The covered surface of the target, a DNA packaging protein from Fructilactobacillus, comprised a helical face, an adjoining strand and nearby loops. The binder was a nanobody. Effects on binding were predictions from computer-built interfaces, so neither structures nor outcomes were measured.

The target sequence, possibly a single domain, was: MLLLNTDEDLNSLKDTLRILTDEDDSILRNYLNTAEVSLQTAVGKDFNGFYSNDDVKTLYRTACYALAGTLYTYRVSVTDSAQYPVNSTYDSIVGALRGMYLQAESEAENG

The starting nanobody, numbered sequentially like the target, was: QVQLQESGGGLVQAGGSLRLSCAASGRTSSIDAMAWFRQTPGKEREFVAAIILSNGTALYADSVKGRLTISRGNAKNTVSLQMNVLKPDDTAVYYCAAIRLTSTYLIFYWGQGTQVTVSS

This is the structural model for those sequences.
């Protein structure tokens, strides 16, 4: 399930990118959706409200906004294949989320 | 290094159904997810649906949730998009994408697209 599909999330992304107009709202929504696909592919699907935990959701939102910003910045480079660099902050957040996810899975199986 | 071929597009009346397919070939073992996007003239490609290949988890844009279903196909490296209760607003070129995640890059491979036209 996509988790950042509210107007508040779109506006937060725009604030992060310092975008003051509505001209690119549909494009930004599209990249935010794409960022969520990438994040859940890297970390895992939602289960037992994993992404609703405040610490998890803060990290998830931060990583998704960072990735959506990268996709937005590099949007003009569309070919048969496209490569979008991810930064070390994004990679560190994904690592933290994967660790929290493994712990949550372990607790669900033992609990 | 990954080639994608879409099929199943065409003309259909509003309320009708279509099933799109996408087959991936080449270095497919590195693909982490497959997705459908759509595009109308003069606009950017819009996310429609994605499926995570390792576990079959499907993710949908709000505009299509409940009407469109993405699934892994019968053949290896194939995904399909079942499109029900089609509306004129669903008219677009539908592109298949393959997504590869690395520690330093997010990589997309794109198909050439298949036209879906929904008449009222």
């Amino acid at each position: 399930m996509l988790l950042l599909n509210t107007d508040e999330d779109l506006n937060s992304l725009k604030d992060t990118l310092r975008i003051l107009t509505d001209e690119d709202d549909s494009i930004l929504r599209n990249y935010l959706n794409t960022a969520e696909v990438s994040l859940q592919t890297a970390v895992g699907k939602d289960f037992n409200g994993f992404y609703s935990n405040d610490d998890v959701k803060t990290l998830y939102r931060t990583a998704c906004y960072a990735l959506a910003g990268t996709l937005y910045t590099y949007r003009v480079s569309v070919t048969d294949s496209a490569q979008y660099p991810v930064n070390s902050t994004y990679d560190s957040i994904v690592g933290a989320l994967r660790g929290m996810y493994l712990q949550a899975e372990s607790e669900a199986e033992n609990g | 290094q990954v080639q994608l071929q879409e099929s199943g597009g065409g003309l259909v009346q509003a309320g009708g159904s279509l099933r799109l397919s996408c087959a991936a070939s080449g270095r497919t073992s590195s693909i982490d997810a497959m997705a459908w996007f759509r595009q109308t003239p003069g606009k950017e490609r819009e996310f429609v649906a994605a499926i995570i290949l390792s576990n079959g988890t499907a993710l949908y844009a709000d505009s299509v949730k409940g009407r469109l279903t993405i699934s892994r196909g019968n053949a290896k490296n194939t995904v399909s998009l079942q499109m029900n209760v089609l509306k004129p607003d669903d008219t677009a070129v539908y592109y298949c994408a393959a997504i590869r995640l690395t520690s330093t890059y997010l990589i997309f491979y794109w198909g050439q697209g298949t036209q879906v036209t929904v008449s009222s």

The nanobody's framework and second complementarity-determining region (CDR2) lay along the target helix bearing Asn30, Val37 and Thr41. CDR3 paired with the target strand through backbone hydrogen bonds to Ala82, Tyr84 and Val86. Each mutant was made from, and compared with, the current lead, initially this design. All edited residues belonged to the nanobody.

The first mutant combined Thr104→Ile and Phe108→His in CDR3. Thr104 had bonded to the backbone of target Val86, while Phe108 rested against target Thr34 and Tyr84. The modelled interface deteriorated. Backbone pairing survived, but His108 lost Thr34, suggesting that a smaller, more polar ring filled this site less well, although neither edit was tested alone.

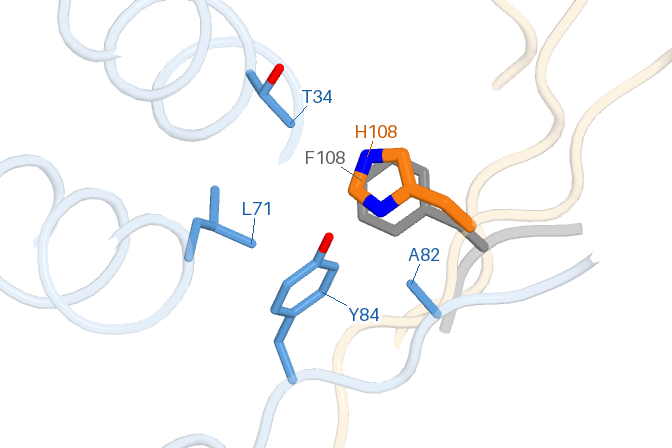
Phe108→His is shown with the old side chain gray, the new one orange, and target Thr34, Leu71, Ala82 and Tyr84 blue. Only one of the repeated predictions is pictured each time, with dashes for its possible hydrogen bonds; the text goes by what most predictions agree on, which may be fewer bonds.

Ile99→Leu, Thr104→Ser, Leu106→Ile and Ile107→Thr came next. On the target, Ile99 had grazed Val37, Thr104 paired with Val86, Leu106 touched Ser38 and Leu67, and Ile107 met Gln83. Together these edits improved the modelled interface, and the mutant became the current lead. Leu99 reached Ser38, Ile106 exchanged Ser38 for Val86, and Thr107 hydrogen-bonded to Gln83, with strand pairing intact. The new hydroxyl and the redistributed packing may both have helped.

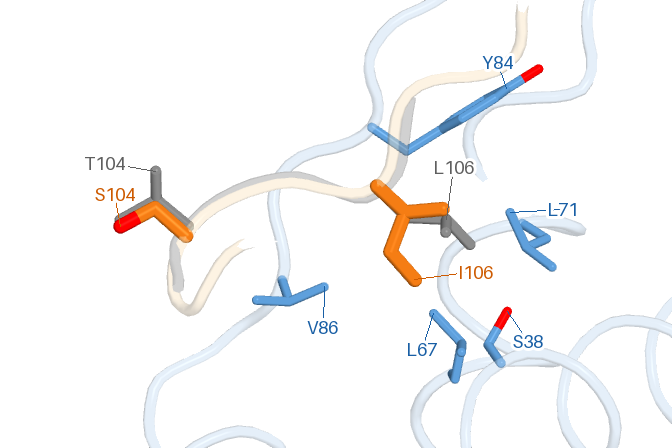
Leu106→Ile and Thr104→Ser are shown with target Ser38, Leu67, Tyr84 and Val86.

Another mutant joined Ile52→Arg, Asn55→Ala and Leu59→Gln in CDR2 with the reversion Leu99→Ile. Ile52 had contacted target Gln40 and Thr41, Asn55 skimmed Lys45, Leu59 covered Met1, Leu2, Val37 and Gln40, and Leu99 met Ser38. The modelled interface deteriorated sharply, and the nanobody could not be placed reliably. A polar amide on the largely hydrophobic patch beneath Leu59 was one possible cause.

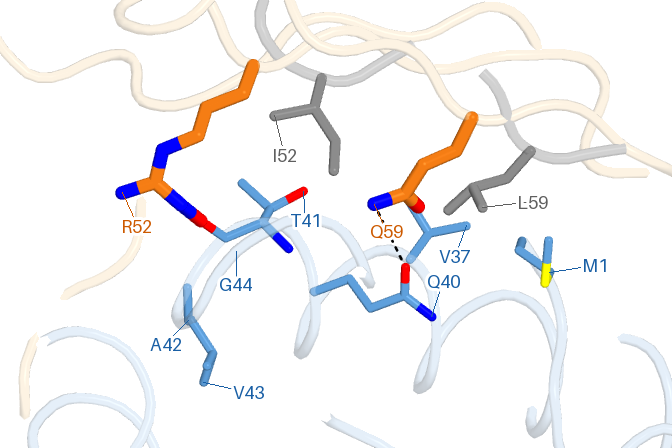
Leu59→Gln and Ile52→Arg appear beside target Met1, Val37, Gln40 and Thr41.

Ser103→Asn and Ile106→Arg altered a serine with only glancing contacts to target Val86 and Asp91, and an isoleucine seated against target Leu67 and Val86. This pair made the modelled interface deteriorate. Asn103 stayed peripheral, while Arg106 hydrogen-bonded to target Ser38 and Tyr90 but left Leu67; nanobody Leu101 also lost Ser38. The polar bonds probably did not repay the cost of putting a charge in a hydrophobic site.

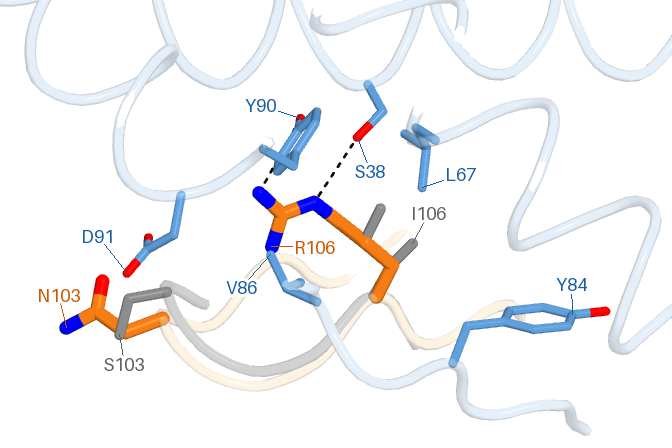
Ile106→Arg and Ser103→Asn are drawn with target Ser38, Leu67, Val86, Tyr90 and Asp91.

Ile52→Arg was then paired with Ser104→Glu. Ile52 had lain against target Gln40 and Thr41, and Ser104 had bonded to the backbone of target Val86. A large deterioration of the modelled interface followed. With no dependable arrangement of the complex, contacts could not reveal which new charge was responsible, or whether both were.

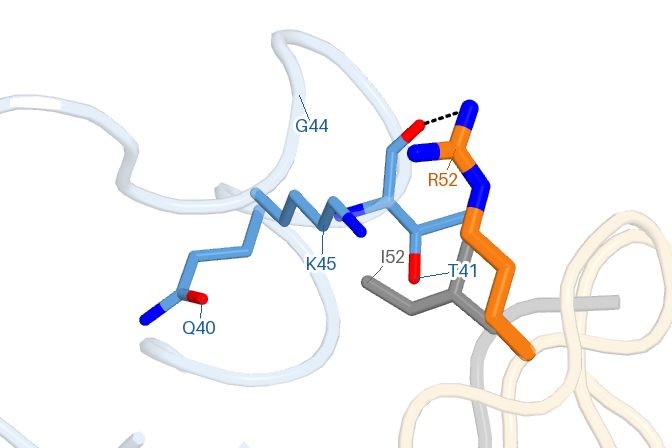
Ile52→Arg is shown near target Gln40, Thr41, Gly44 and Lys45.

Leu101→Asp and Tyr105→Lys replaced a leucine lying on target Ser38, Thr41 and Ala42, and a tyrosine lying on target Gln83 and Pro85. The modelled interface deteriorated severely, leaving the binding geometry uncertain. Burying a carboxylate against the helix would be costly, as might removing a ring from the proline, but these effects were not separated.

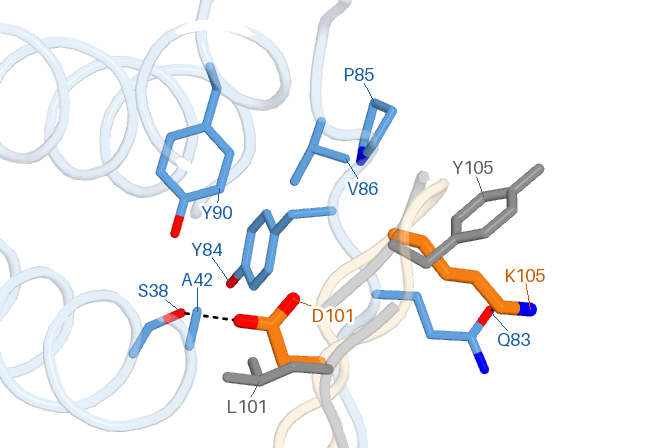
Tyr105→Lys and Leu101→Asp appear with target Ser38, Ala42, Gln83 and Pro85.

Met34→Val changed a CDR1 residue without persistent target contact, and the accompanying Thr57→Ser changed one that touched target Lys45. The modelled interface improved, and both edits entered the current lead. Val34 stayed off the target, Ser57 kept Lys45, and nanobody Asp62 lost its packing against target Asn5. These contacts did not explain the gain.

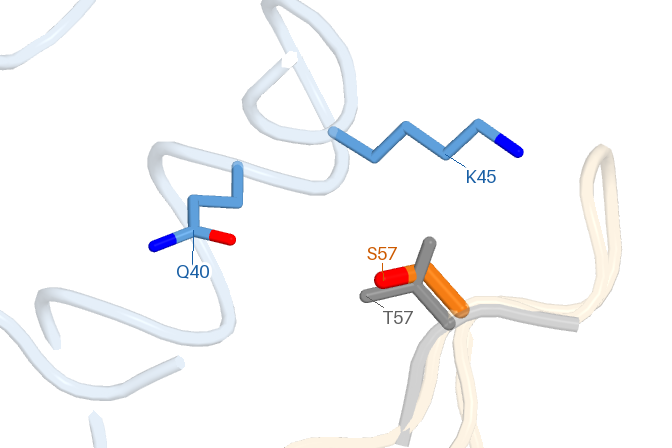
Thr57→Ser is drawn beside target Gln40 and Lys45.

In the mutant carrying Asp32→Tyr and Ser104→Asn, the original aspartate had brushed target Thr41, and the serine had paired with target Val86. Here the modelled interface deteriorated greatly, and no trustworthy placement emerged. A bulky ring may have crowded the helix, or asparagine may have disturbed CDR3; the cause remained unresolved.

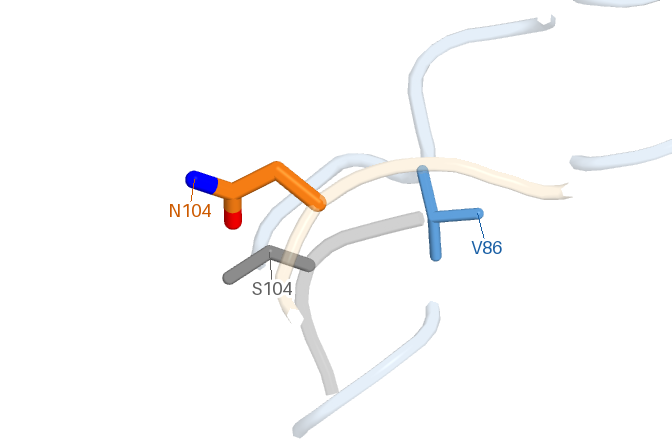
Ser104→Asn is shown next to target Val86.

Ile52→Leu and Leu59→Gln revisited the CDR2 contacts with target Gln40 and Thr41 and with the patch around target Met1, Leu2 and Val37. The result was a steep deterioration of the modelled interface, without a reliable binding mode. Both mutants containing Gln59 had now fared badly, consistent with a need for hydrophobicity there, although both also changed position 52.

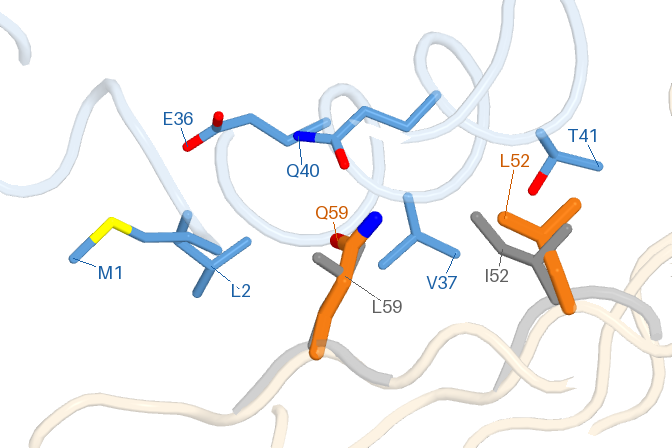
Leu59→Gln and Ile52→Leu are overlaid on the earlier design's pose, with target Met1, Leu2, Val37, Gln40 and Thr41.

Ala50→Phe, Ser57→Tyr, Ile106→Asp and Phe108→Trp were introduced together. On the target, Ala50 had touched Val37, Ser57 met Lys45, Ile106 lay against Leu67 and Val86, and Phe108 covered Thr34, Leu71 and Tyr84. The modelled interface deteriorated drastically, and new contacts could not be assigned. Crowding by the larger rings and a charge at hydrophobic position 106 were both plausible causes.

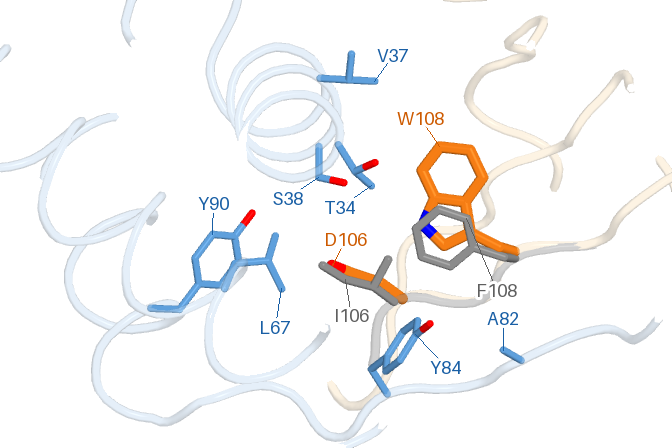
Ile106→Asp and Phe108→Trp appear among target Thr34, Ser38, Leu67 and Tyr84.

Leu99→Tyr and Ser103→Gly affected lightly engaged residues: Leu99 now only skimmed target Val37 and Ser38, as Ser103 did target Val86 and Asp91. The modelled interface held roughly level, and the current lead was retained. Tyr99 hydrogen-bonded to target Thr34 and leaned on Val37, while nanobody Glu44 gained target Ser26 and nanobody Trp110 gained target Val78 and Thr79. The extra contacts brought no clear benefit, perhaps because glycine loosened the loop.

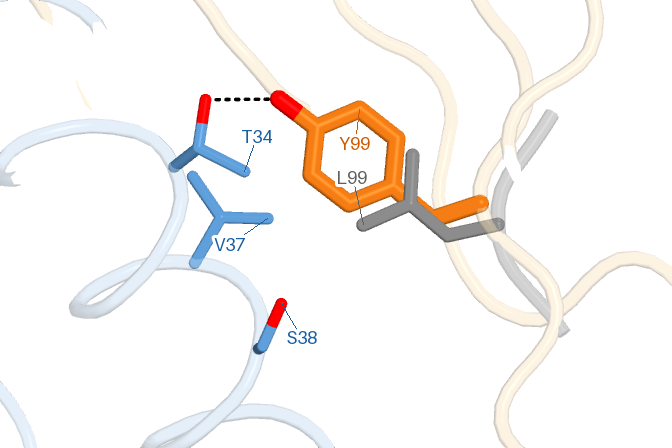
Leu99→Tyr is drawn with target Thr34, Val37 and Ser38.

Ser104→Arg and Tyr105→Trp lay along the paired strand, where the serine had bonded to target Val86 and the tyrosine covered target Gln83 and Pro85. With the modelled interface essentially unchanged, neither edit was kept. Arg104 preserved the backbone bond, and Trp105 additionally reached target Tyr84. Either aromatic ring appeared adequate for this surface.

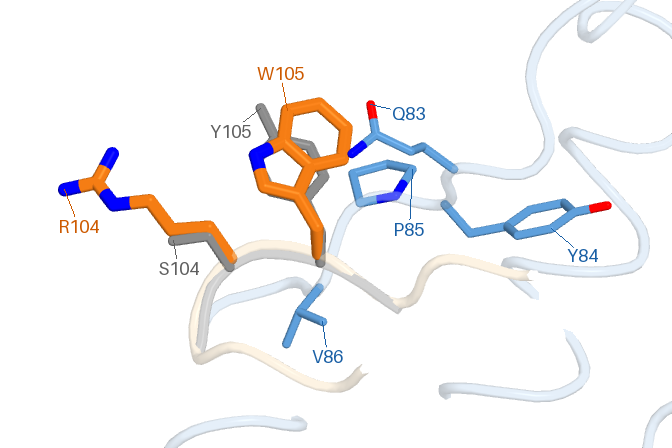
Tyr105→Trp and Ser104→Arg are shown along target Gln83, Tyr84, Pro85 and Val86.

Ile52→Arg was next combined with Asn55→Asp. Ile52 had rested on target Gln40 and Thr41, while Asn55 grazed target Gly44 and Lys45. The modelled interface improved, making this mutant the current lead. Arg52 hydrogen-bonded to the backbone of Gln40 and Thr41, nanobody Ala33 gained contact with Thr41, and Asp55 remained marginal. Arginine probably suited the carbonyl oxygens exposed near the helix end. Because it had also appeared in two much poorer mutants, its effect seemed to depend on, or be outweighed by, the accompanying edits; Asp55 may have balanced its charge.

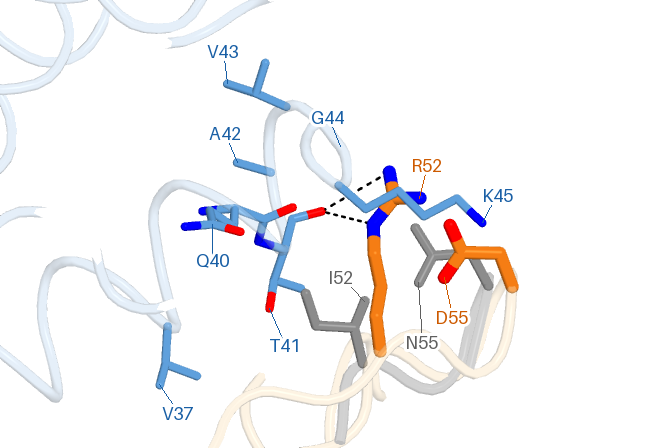
Ile52→Arg and Asn55→Asp appear beside target Gln40, Thr41, Gly44 and Lys45.

A further mutant carried Leu59→Met, Leu99→Phe, Leu101→Phe and Ser104→Gly. On the target, Leu59 had contacted Met1, Val37 and Gln40, Leu99 brushed Val37 and Ser38, Leu101 covered Ser38, Thr41 and Ala42, and Ser104 paired with Val86. The modelled interface deteriorated. Met59 added target Leu2, Phe99 engaged target Thr34 and Val37, and nanobody Phe108 gained target Leu71 and Val76, but Phe101 lost Ala42. A poorer fit at position 101, or the flexibility of glycine, may have outweighed the additions.

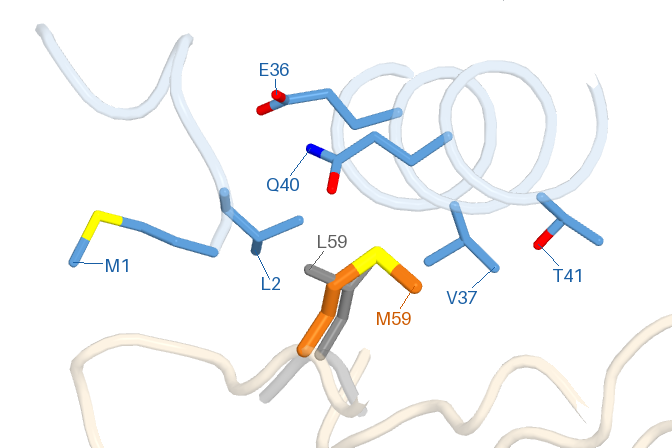
Leu59→Met is drawn with target Met1, Leu2, Val37 and Gln40.

Arg52→Tyr and Leu101→Phe replaced the arginine bonded to target Gln40 and Thr41 and the leucine lying on target Ser38, Thr41 and Ala42. Deterioration of the modelled interface was pronounced, and the nanobody's position became uncertain. Tyrosine probably could not reproduce arginine's hydrogen bonding, and Phe101 had again accompanied a loss, although neither edit was isolated.

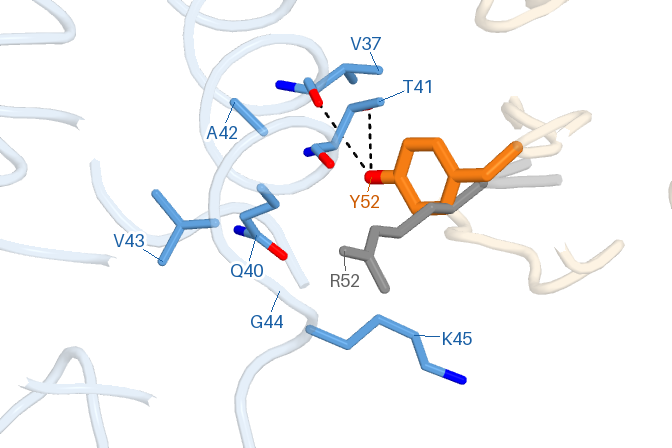
Arg52→Tyr is shown near target Gln40, Thr41, Ala42 and Lys45.

Ser104→Arg and Tyr105→Trp were retried on the current lead containing Arg52, again replacing residues that met target Val86, Gln83 and Pro85. The modelled interface neither improved nor deteriorated appreciably, and the edits were left out. Trp105 again added target Tyr84 and Arg104 kept its backbone bond, while nanobody Arg52 lost its bond to target Gln40. The repeated result suggested that this pair was merely tolerated.

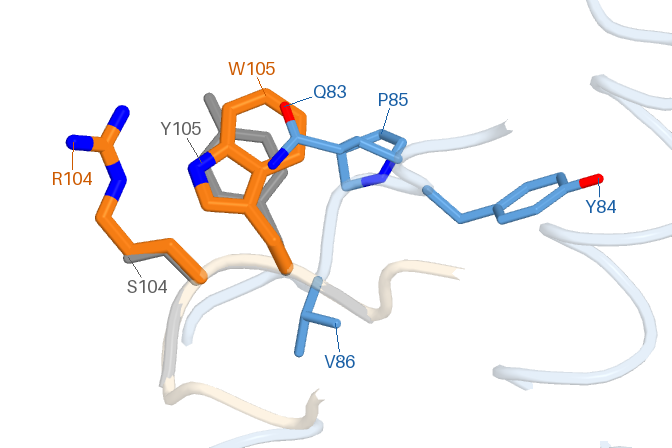
Tyr105→Trp and Ser104→Arg appear against target Gln83, Tyr84, Pro85 and Val86.

The best design overall was the mutant that introduced Ile52→Arg and Asn55→Asp, having inherited Met34→Val, Thr57→Ser, Ile99→Leu, Thr104→Ser, Leu106→Ile and Ile107→Thr. Its modelled interface was confidently predicted and greatly improved over the start.

Its sequence was: QVQLQESGGGLVQAGGSLRLSCAASGRTSSIDAVAWFRQTPGKEREFVAAIRLSDGSALYADSVKGRLTISRGNAKNTVSLQMNVLKPDDTAVYYCAALRLTSSYITFYWGQGTQVTVSS

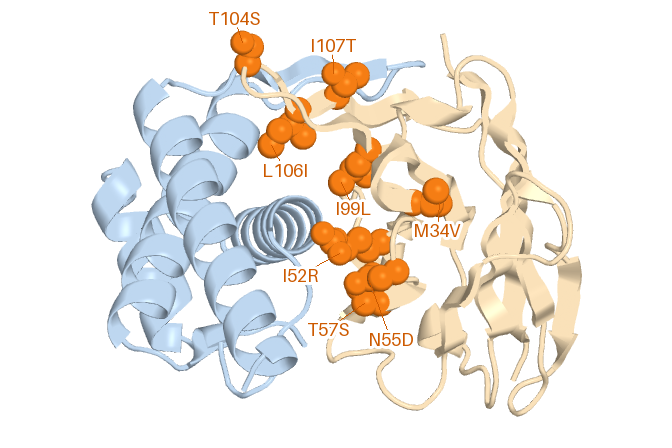
The whole final complex shows the target in pale blue and the nanobody in pale orange, with side chains differing from the start as orange spheres.

Taken together, the predictions favored a binder that paired with the target strand through the backbone of positions 104, 106 and 108, while Phe47, Ala50, Leu59 and Leu101 covered the helix. Along CDR3, they favored leucine at 101, an aromatic ring at 105, a branched hydrophobic residue at 106 facing target Leu67, and phenylalanine at 108. The preferred polar contacts came from Thr107, bonding to target Gln83, and from Arg52, which bonded to the helix backbone when accompanied by Asp55. Position 104 accepted serine or, alongside Trp105, arginine.

The predictions disfavored mutants with charges at 101 or 106, glutamine at 59, histidine at 108, or aromatic rings at 32, 50, 52 or 101, although every such edit was judged in combination with others. Larger side chains and extra contacts were not sufficient: the preferred designs kept their hydrophobic packing and added hydrogen bonds beside it.